# Redesigning a minibinder against a DUF4351 protein

The target was a DUF4351 domain-containing protein from the Terrabacteria group.

Target sequence: MRNEEEQRGVMYITSIEEIGIEQGLQQGQGNLTLRQLTRKFGVLPEEVTAQIRALDSEQMLELAESLLDFTTFADLTAWLAANPPASAPDAGDVGE

Starting binder: KRSSSSDEERIKRRFNLQLNFIQLLIDRIQRRMREEAEADDDDEDEEELAEKRDQYASYLENLREYAQELKAEMREVLEERRKKKKSS

The two are predicted to dock like this:
Amino acid sequence: MRNEEEQRGVMYITSIEEIGIEQGLQQGQGNLTLRQLTRKFGVLPEEVTAQIRALDSEQMLELAESLLDFTTFADLTAWLAANPPASAPDAGDVGE
Amino acid sequence: KRSSSSDEERIKRRFNLQLNFIQLLIDRIQRRMREEAEADDDDEDEEELAEKRDQYASYLENLREYAQELKAEMREVLEERRKKKKSS
Repeated sequence: MRNEEEQRGVMYITSIEEIGIEQGLQQGQGNLTLRQLTRKFGVLPEEVTAQIRALDSEQMLELAESLLDFTTFADLTAWLAANPPASAPDAGDVGE
Repeated sequence: KRSSSSDEERIKRRFNLQLNFIQLLIDRIQRRMREEAEADDDDEDEEELAEKRDQYASYLENLREYAQELKAEMREVLEERRKKKKSS
């Protein structure tokens, strides 16, 4: 196993590009939903934003559809409480 | 001229996954529009119907706008990779 620590600078740049691409994929779903929720309720607390970004794709799709039914911010927080994110992802290196 | 690189296919696949998610959401919203228009006929208030249609239309427009932003981003990423490959 060759681990040339000498290339940390290169690995760091490559890792940043990889993280940016992965963040673009997962953040795309979250950014879409957060964009709509921000239009509806204004600036969201960071804790709420973090909960939304932790949802998987199926939960995110359901949230994005259900936001049409939300009238108040409490409706959003109640939805999140009823739909906690799944347990920590097994190998998802996103968000870490 | 040939996009034989698997790298380009991987990039396209990642963006298309996001675009597919947006399309699934659009389909769900359009389904709700049909269900609500058909289920609520005892109230013929045209103002309420127009408001619901505006709400759904605005949401759909926002979704399509985001999809356009993703397509533009994908195009830029692919073009930059093609330029680097031609240079080397």

Nothing here was measured: every structure and every effect on binding is a prediction.

## Step 1: Leu25 to Lys, Arg28 to Leu, Gln55 to Asp

The binder's Leu25 rested on target Ala64 and Glu65, Arg28 paired with that glutamate, and Gln55 grazed target Leu68. The calculation strongly disfavored the changes, finding no reliable binding arrangement. Burying a charge while losing a salt bridge may explain it. The starting design remained the parent.

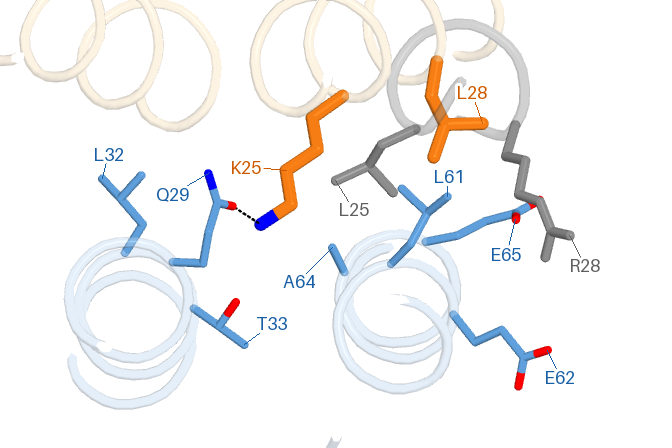
Leu25 to Lys and Arg28 to Leu (old side chains gray, new orange), with target residues including Ala64 and Glu65 in blue. These views use one predicted model apiece and draw its polar contacts as dashes; the text goes by what most predictions agree on, which may be fewer bonds.

## Step 2: Phe21 to Arg, Tyr59 to Phe, Leu63 to Phe

Phe21 and Leu63 both touched target Leu32, while Tyr59 hydrogen-bonded to the backbone of target Ala64. Replacing them was predicted to be harmless but no better, so the parent stayed. Arg21 kept only target Leu61, though the binder shifted and gained salt bridges to target Glu18 and Glu22, perhaps compensating.

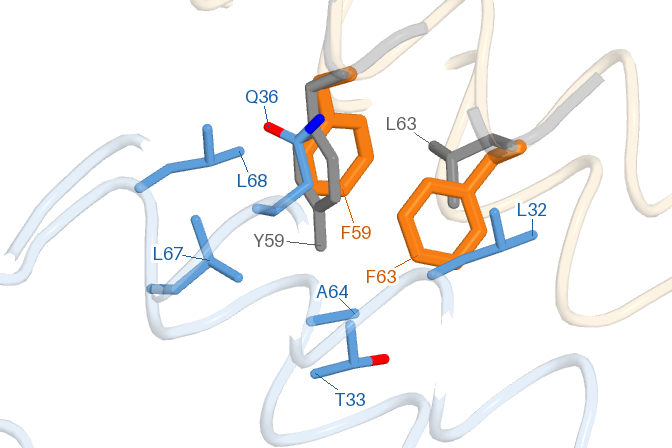
Tyr59 to Phe and Leu63 to Phe near target Leu32 and Ala64, with the old binder superimposed on the new pose.

## Step 3: Phe21 to Tyr, Arg32 to Phe, Tyr66 to Ala

Phe21 and Tyr66 lay against target Leu32, and Arg32 paired with target Asp69. The modelled interface deteriorated sharply, leaving no dependable pose. Losing both a charge pair and a packing ring was plausibly too much.

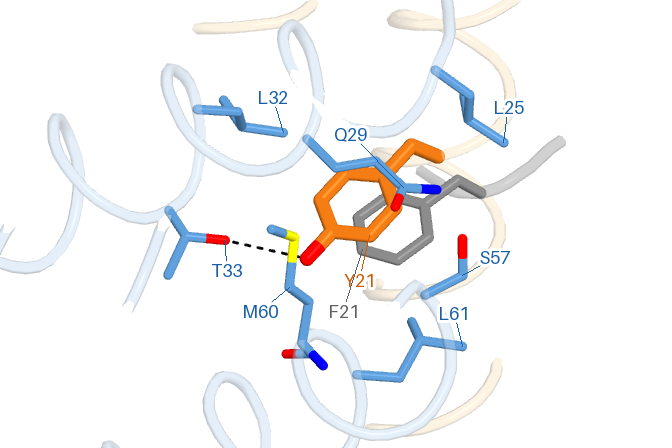
Phe21 to Tyr among target Gln29, Leu32, Met60 and Leu61.

## Step 4: Ser6 to Arg, Phe21 to Trp, Leu63 to Ser

Phe21 sat among target Gln29, Leu32, Met60 and Leu61, Leu63 touched target Leu32, and Ser6 had no steady partner. The calculation favored this variant, which became the parent. Trp21 traded target Leu32 for Ala64, while the other new residues made little contact. The larger ring may fill this site better, though it was not tested alone.

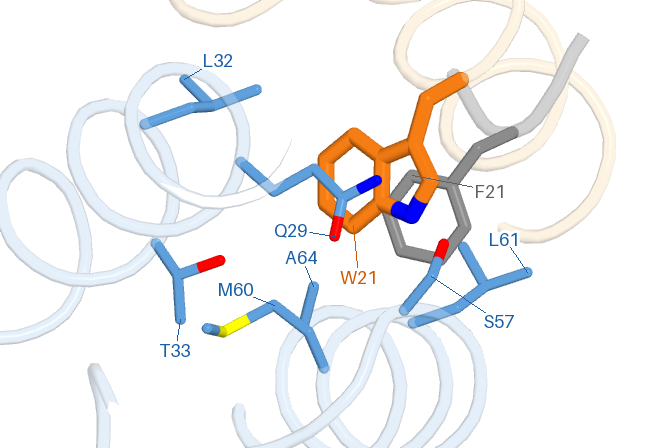
Phe21 to Trp beside target Met60, Leu61 and Ala64.

## Step 5: Glu9 to Ile, Arg14 to Thr, Gln18 to Phe

Arg14 touched target Gly24, Gln18 touched target Leu25, and Glu9 had no lasting contact. These changes were predicted to be helpful and were carried forward. In a shifted pose, Phe18 covered target Glu22, Leu25, Gln26 and Gln29, Thr14 met target Glu22, and binder Phe15 reached target Ile21 and Leu25. Broader nonpolar packing along this helix probably contributed.

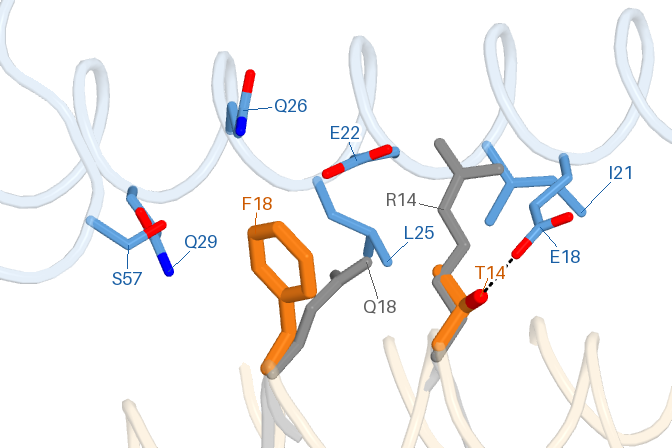
Gln18 to Phe and Arg14 to Thr near target Glu22 and Leu25, with the old binder superimposed on the new pose.

## Step 6: Ser5 to Glu, Glu51 to Arg, Tyr59 to Phe

Of these, only Tyr59 engaged the target, at Gln36, Leu67, Leu68 and the Ala64 backbone. The set was predicted to be very harmful. The binder moved, and Phe59 retained only target Gln36. Phenylalanine cannot make tyrosine's hydrogen bond, but step 2 tolerated that loss, so the cause is uncertain.

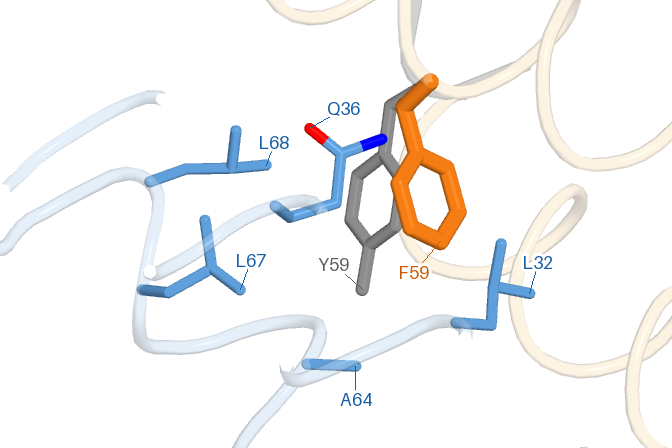
Tyr59 to Phe near target Gln36 and Ala64.

## Step 7: Trp21 to Gln, Arg28 to Ile, Arg32 to Thr

Trp21 lay on target Met60 and Leu61 and hydrogen-bonded to the Ser57 backbone. The arginines paired with the target's acidic patch of Glu62, Glu65 and Asp69. This variant was heavily disfavored by the calculation. No convincing complex formed, probably because the ring and both positive charges went together.

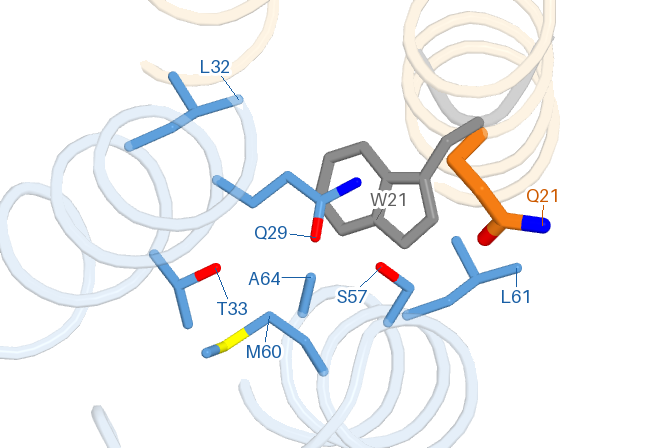
Trp21 to Gln near target Ser57 and Met60, with the variant superimposed on the earlier pose.

## Step 8: Phe15 to Leu, Arg28 to Tyr, Tyr66 to Asp

Phe15 covered target Ile21 and Leu25, Arg28 bridged target Glu62 and Glu65, and Tyr66 hydrogen-bonded to the target's Leu25 backbone. The modelled interface deteriorated. Asp66 gained a salt bridge to target Arg35, apparently too little to offset losing Arg28's charge pairs, the backbone bond and position 15's grip on target Ile21.

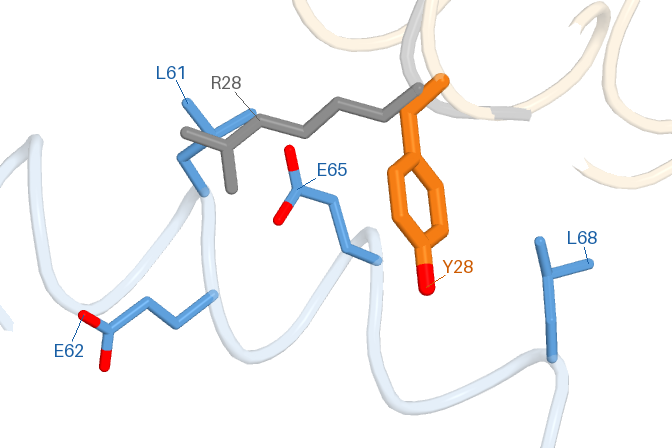
Arg28 to Tyr beside target Glu62, Glu65 and Leu68.

## Step 9: Arg32 to Met, Tyr59 to Gln, Asn62 to Asp

Arg32 paired with target Glu65 and Asp69, Tyr59 touched target Leu67 and Leu68, and Asn62 only brushed the surface. The calculation disfavored the result. Asp62 found target Arg35 and Arg39, and Gln59 preserved the backbone hydrogen bond, but the lost ring and Arg32 salt bridges seemingly mattered more.

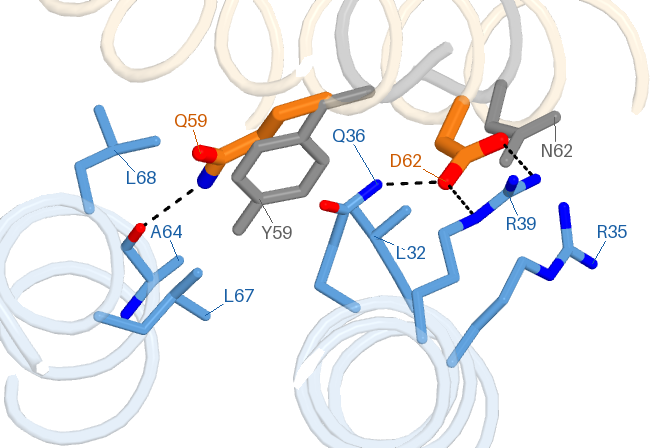
Tyr59 to Gln and Asn62 to Asp near target Arg35, Arg39 and Ala64.

## Step 10: Arg28 to Glu, Asp54 to Asn, Leu70 to Asp

Arg28 faced the acidic patch, Asp54 skimmed target Arg39, and Leu70 touched target Leu25. The predicted effect was harmful. Glu28 put a negative charge beside target Glu65, and Asp70 lost contact, so repulsion and reduced packing are both plausible causes.

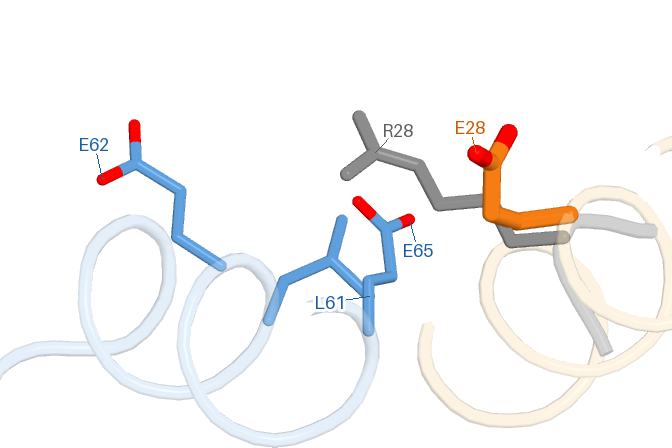
Arg28 to Glu beside target Glu62 and Glu65.

## Step 11: Arg6 to Tyr, Arg10 to Gln, Arg32 to Asn

Arg6 had no steady partner, whereas Arg10 paired with target Glu18, and Arg32 with target Glu65 and Asp69. The modelled interface deteriorated badly. The binder shifted, and Asn32's hydrogen bond to target Glu65 was probably a poor substitute for the salt bridges.

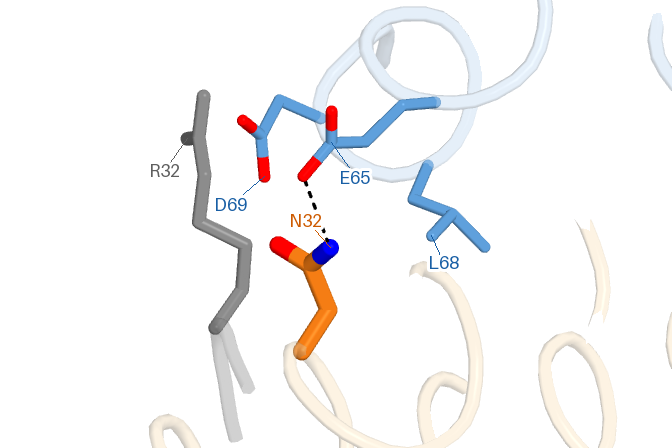
Arg32 to Asn near target Glu65, Leu68 and Asp69.

## Step 12: Arg10 to Tyr, Trp21 to Ala, Arg32 to Tyr

Both arginines held target carboxylates, and Trp21 filled the site beside target Met60. The calculation strongly disfavored their replacement and could not place the binder reliably. Alanine likely left a hollow, and neutral tyrosines cannot form salt bridges.

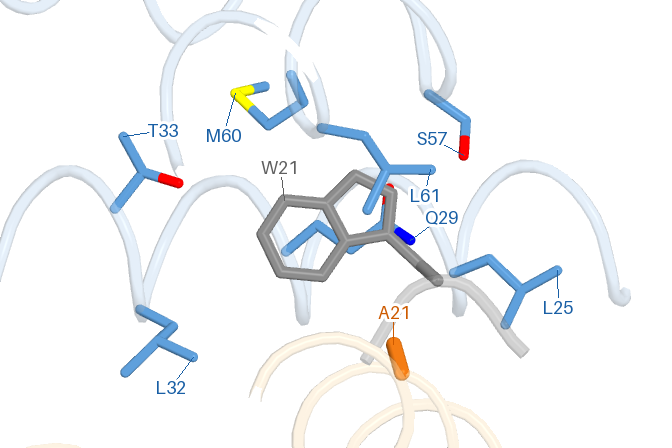
Trp21 to Ala among target Gln29, Met60 and Leu61.

## Step 13: Ile22 to Val, Leu24 to Phe, Leu25 to Glu

Ile22 grazed target Leu32, and both binder leucines touched target Leu61. This combination was predicted to be very harmful. The pose changed, with Glu25 ending up against target Leu32. As in step 1, a charge at position 25 seems ill suited to its nonpolar surroundings.

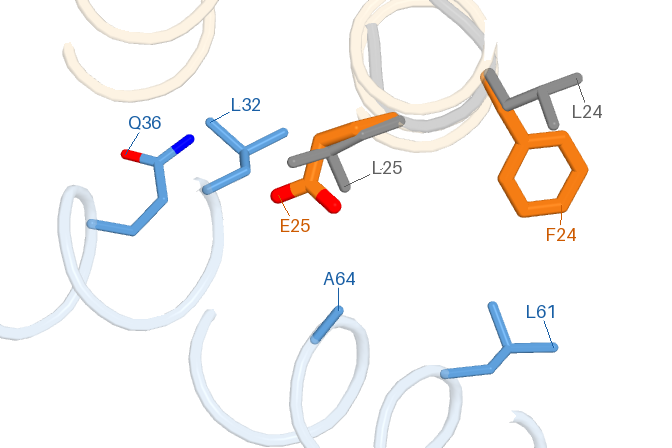
Leu25 to Glu and Leu24 to Phe near target Leu32 and Leu61, with the old binder superimposed on the new pose.

## Step 14: Arg10 to Ile, Tyr59 to Phe, Arg81 to Val

Arg10 and Arg81 paired with target Glu18 and Glu17 respectively, while Tyr59 bonded to the target backbone. A large deterioration of the modelled interface followed. Phe59 kept tyrosine's packing partners despite a shifted pose, which points tentatively to the lost salt bridges.

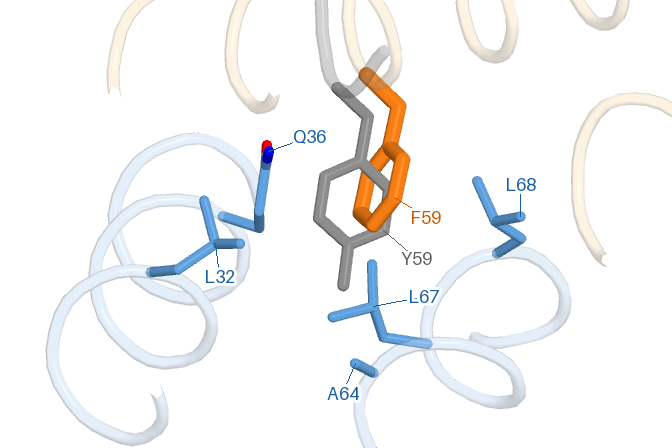
Tyr59 to Phe beside target Gln36, Leu67 and Leu68.

## Step 15: Leu25 to Phe, Ser58 to Ile, Tyr59 to Lys

Binder Leu25 and Tyr59 both met target Ala64, and Ser58 brushed target Gln36. The changes were strongly disfavored by the calculation, and no trustworthy pose emerged. Phe25 may have crowded the interface while Lys59 brought charge to a leucine-rich surface.

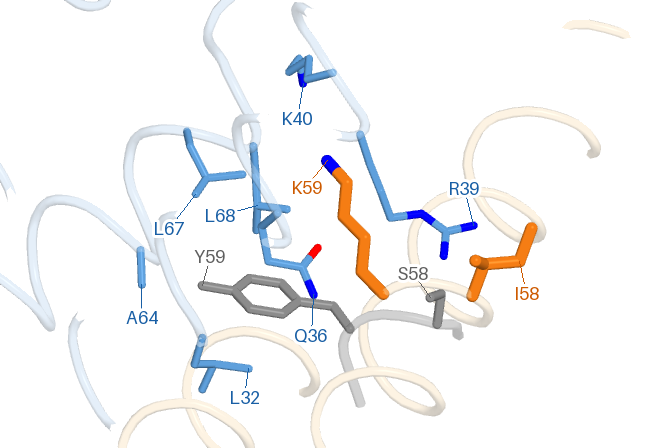
Tyr59 to Lys and Ser58 to Ile near target Gln36, Leu67 and Leu68.

## Step 16: Arg6 to Lys, Trp21 to Leu, Arg28 to Asn

Trp21 and Arg28 shared target Leu61, while Arg6 had no regular contact. The predicted harm was severe, with no settled binding mode. Leucine lacks tryptophan's breadth and hydrogen-bond donor, and asparagine lacks arginine's charge, so either could be responsible.

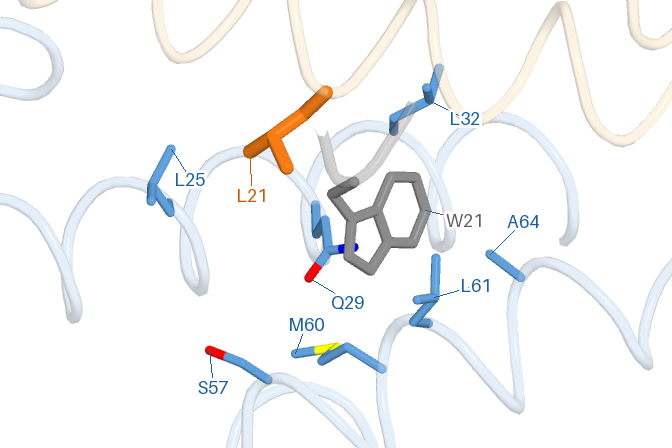
Trp21 to Leu near target Ser57, Met60 and Leu61.

## Step 17: Arg2 to Ile, Glu36 to Leu, Tyr59 to Phe

Arg2 and Glu36 had no steady partners, and Tyr59 still bonded to target Ala64. Favored by the calculation, this variant became the parent. Phe59 nestled among target Leu32, Gln36, Ala64, Leu67 and Leu68, and binder Gln55 gained hydrogen bonds to target Gln36 and Lys40. Ile2 and Leu36 stayed off the interface, so the contacts do not explain why Phe59 fared differently in steps 6 and 14.

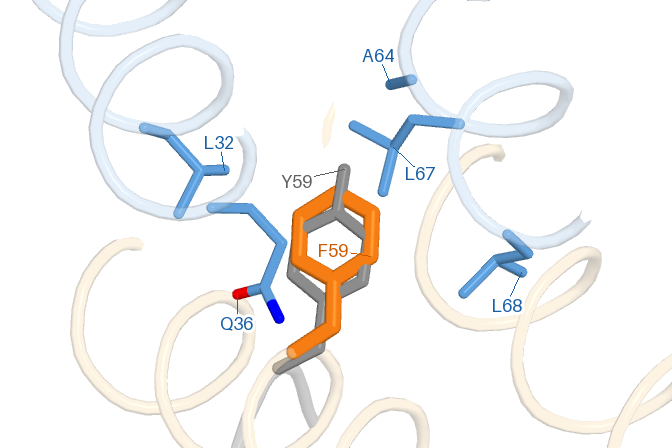
Tyr59 to Phe among target Leu32, Ala64, Leu67 and Leu68.

## Step 18: Arg32 to His, Tyr56 to Lys, Arg81 to Tyr

Arg32 held the acidic patch, Tyr56 touched target Leu68, and Arg81 paired with target Glu17. The modelled interface deteriorated greatly. His32 scarcely reached target Glu65 and the other two lost contact. Histidine is probably too short and too weakly charged here.

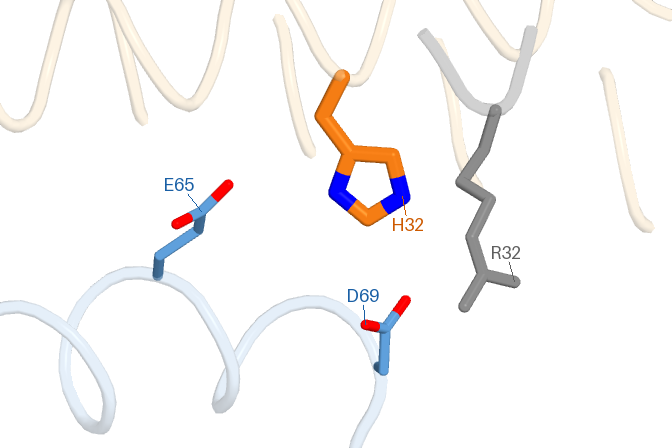
Arg32 to His near target Glu65 and Asp69, with the old binder superimposed on the new pose.

## Step 19: Asp7 to Glu, Leu24 to Glu, Gln55 to Glu

Asp7 lacked a steady partner, Leu24 touched target Leu61, and Gln55 hydrogen-bonded to target Lys40. The changes were predicted to be helpful and were kept. Glu55 formed a salt bridge with that lysine, Glu7 hydrogen-bonded to target Thr14, and Glu24 still touched target Leu61. Better charge matching and longer reach may both have helped.

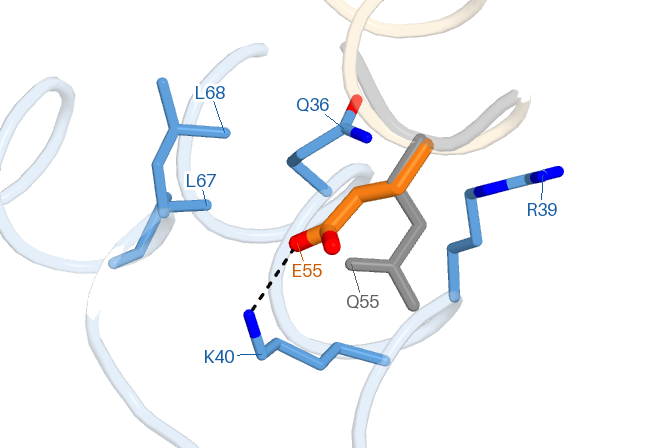
Gln55 to Glu near target Gln36, Lys40 and Leu68.

## The resulting design

The best design combined steps 4, 5, 17 and 19, and the calculation strongly favored it over the start.

Final binder: KISSSREEIRIKRTFNLFLNWIQELIDRIQRRMRELAEADDDDEDEEELAEKRDEYASFLENSREYAQELKAEMREVLEERRKKKKSS

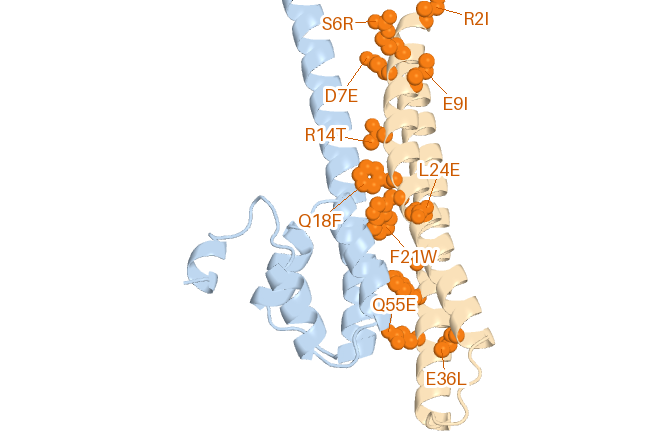
The final complex, with the target pale blue, the binder pale orange and side chains that differ from the start as orange spheres.

## What this target wants

Because changes came in groups, each position's role is inferred. The predictions favor a nonpolar core: Trp21 against target Met60 and Leu61, leucine at binder position 25, and an aromatic ring at 59 beside target Leu67 and Leu68, where the choice of Phe or Tyr depended on context. Binder Phe15, Phe18, Tyr66 and Leu70 extend that packing around target Leu25.

Around the core, they favor complementary charges: Arg28 and Arg32 facing target Glu62, Glu65 and Asp69, Arg10 and Arg81 facing target Glu18 and Glu17, and Glu55 facing target Lys40. They argue against charge at binder position 25 and against shrinking Trp21, and every variant that replaced Arg28 or Arg32 was disfavored.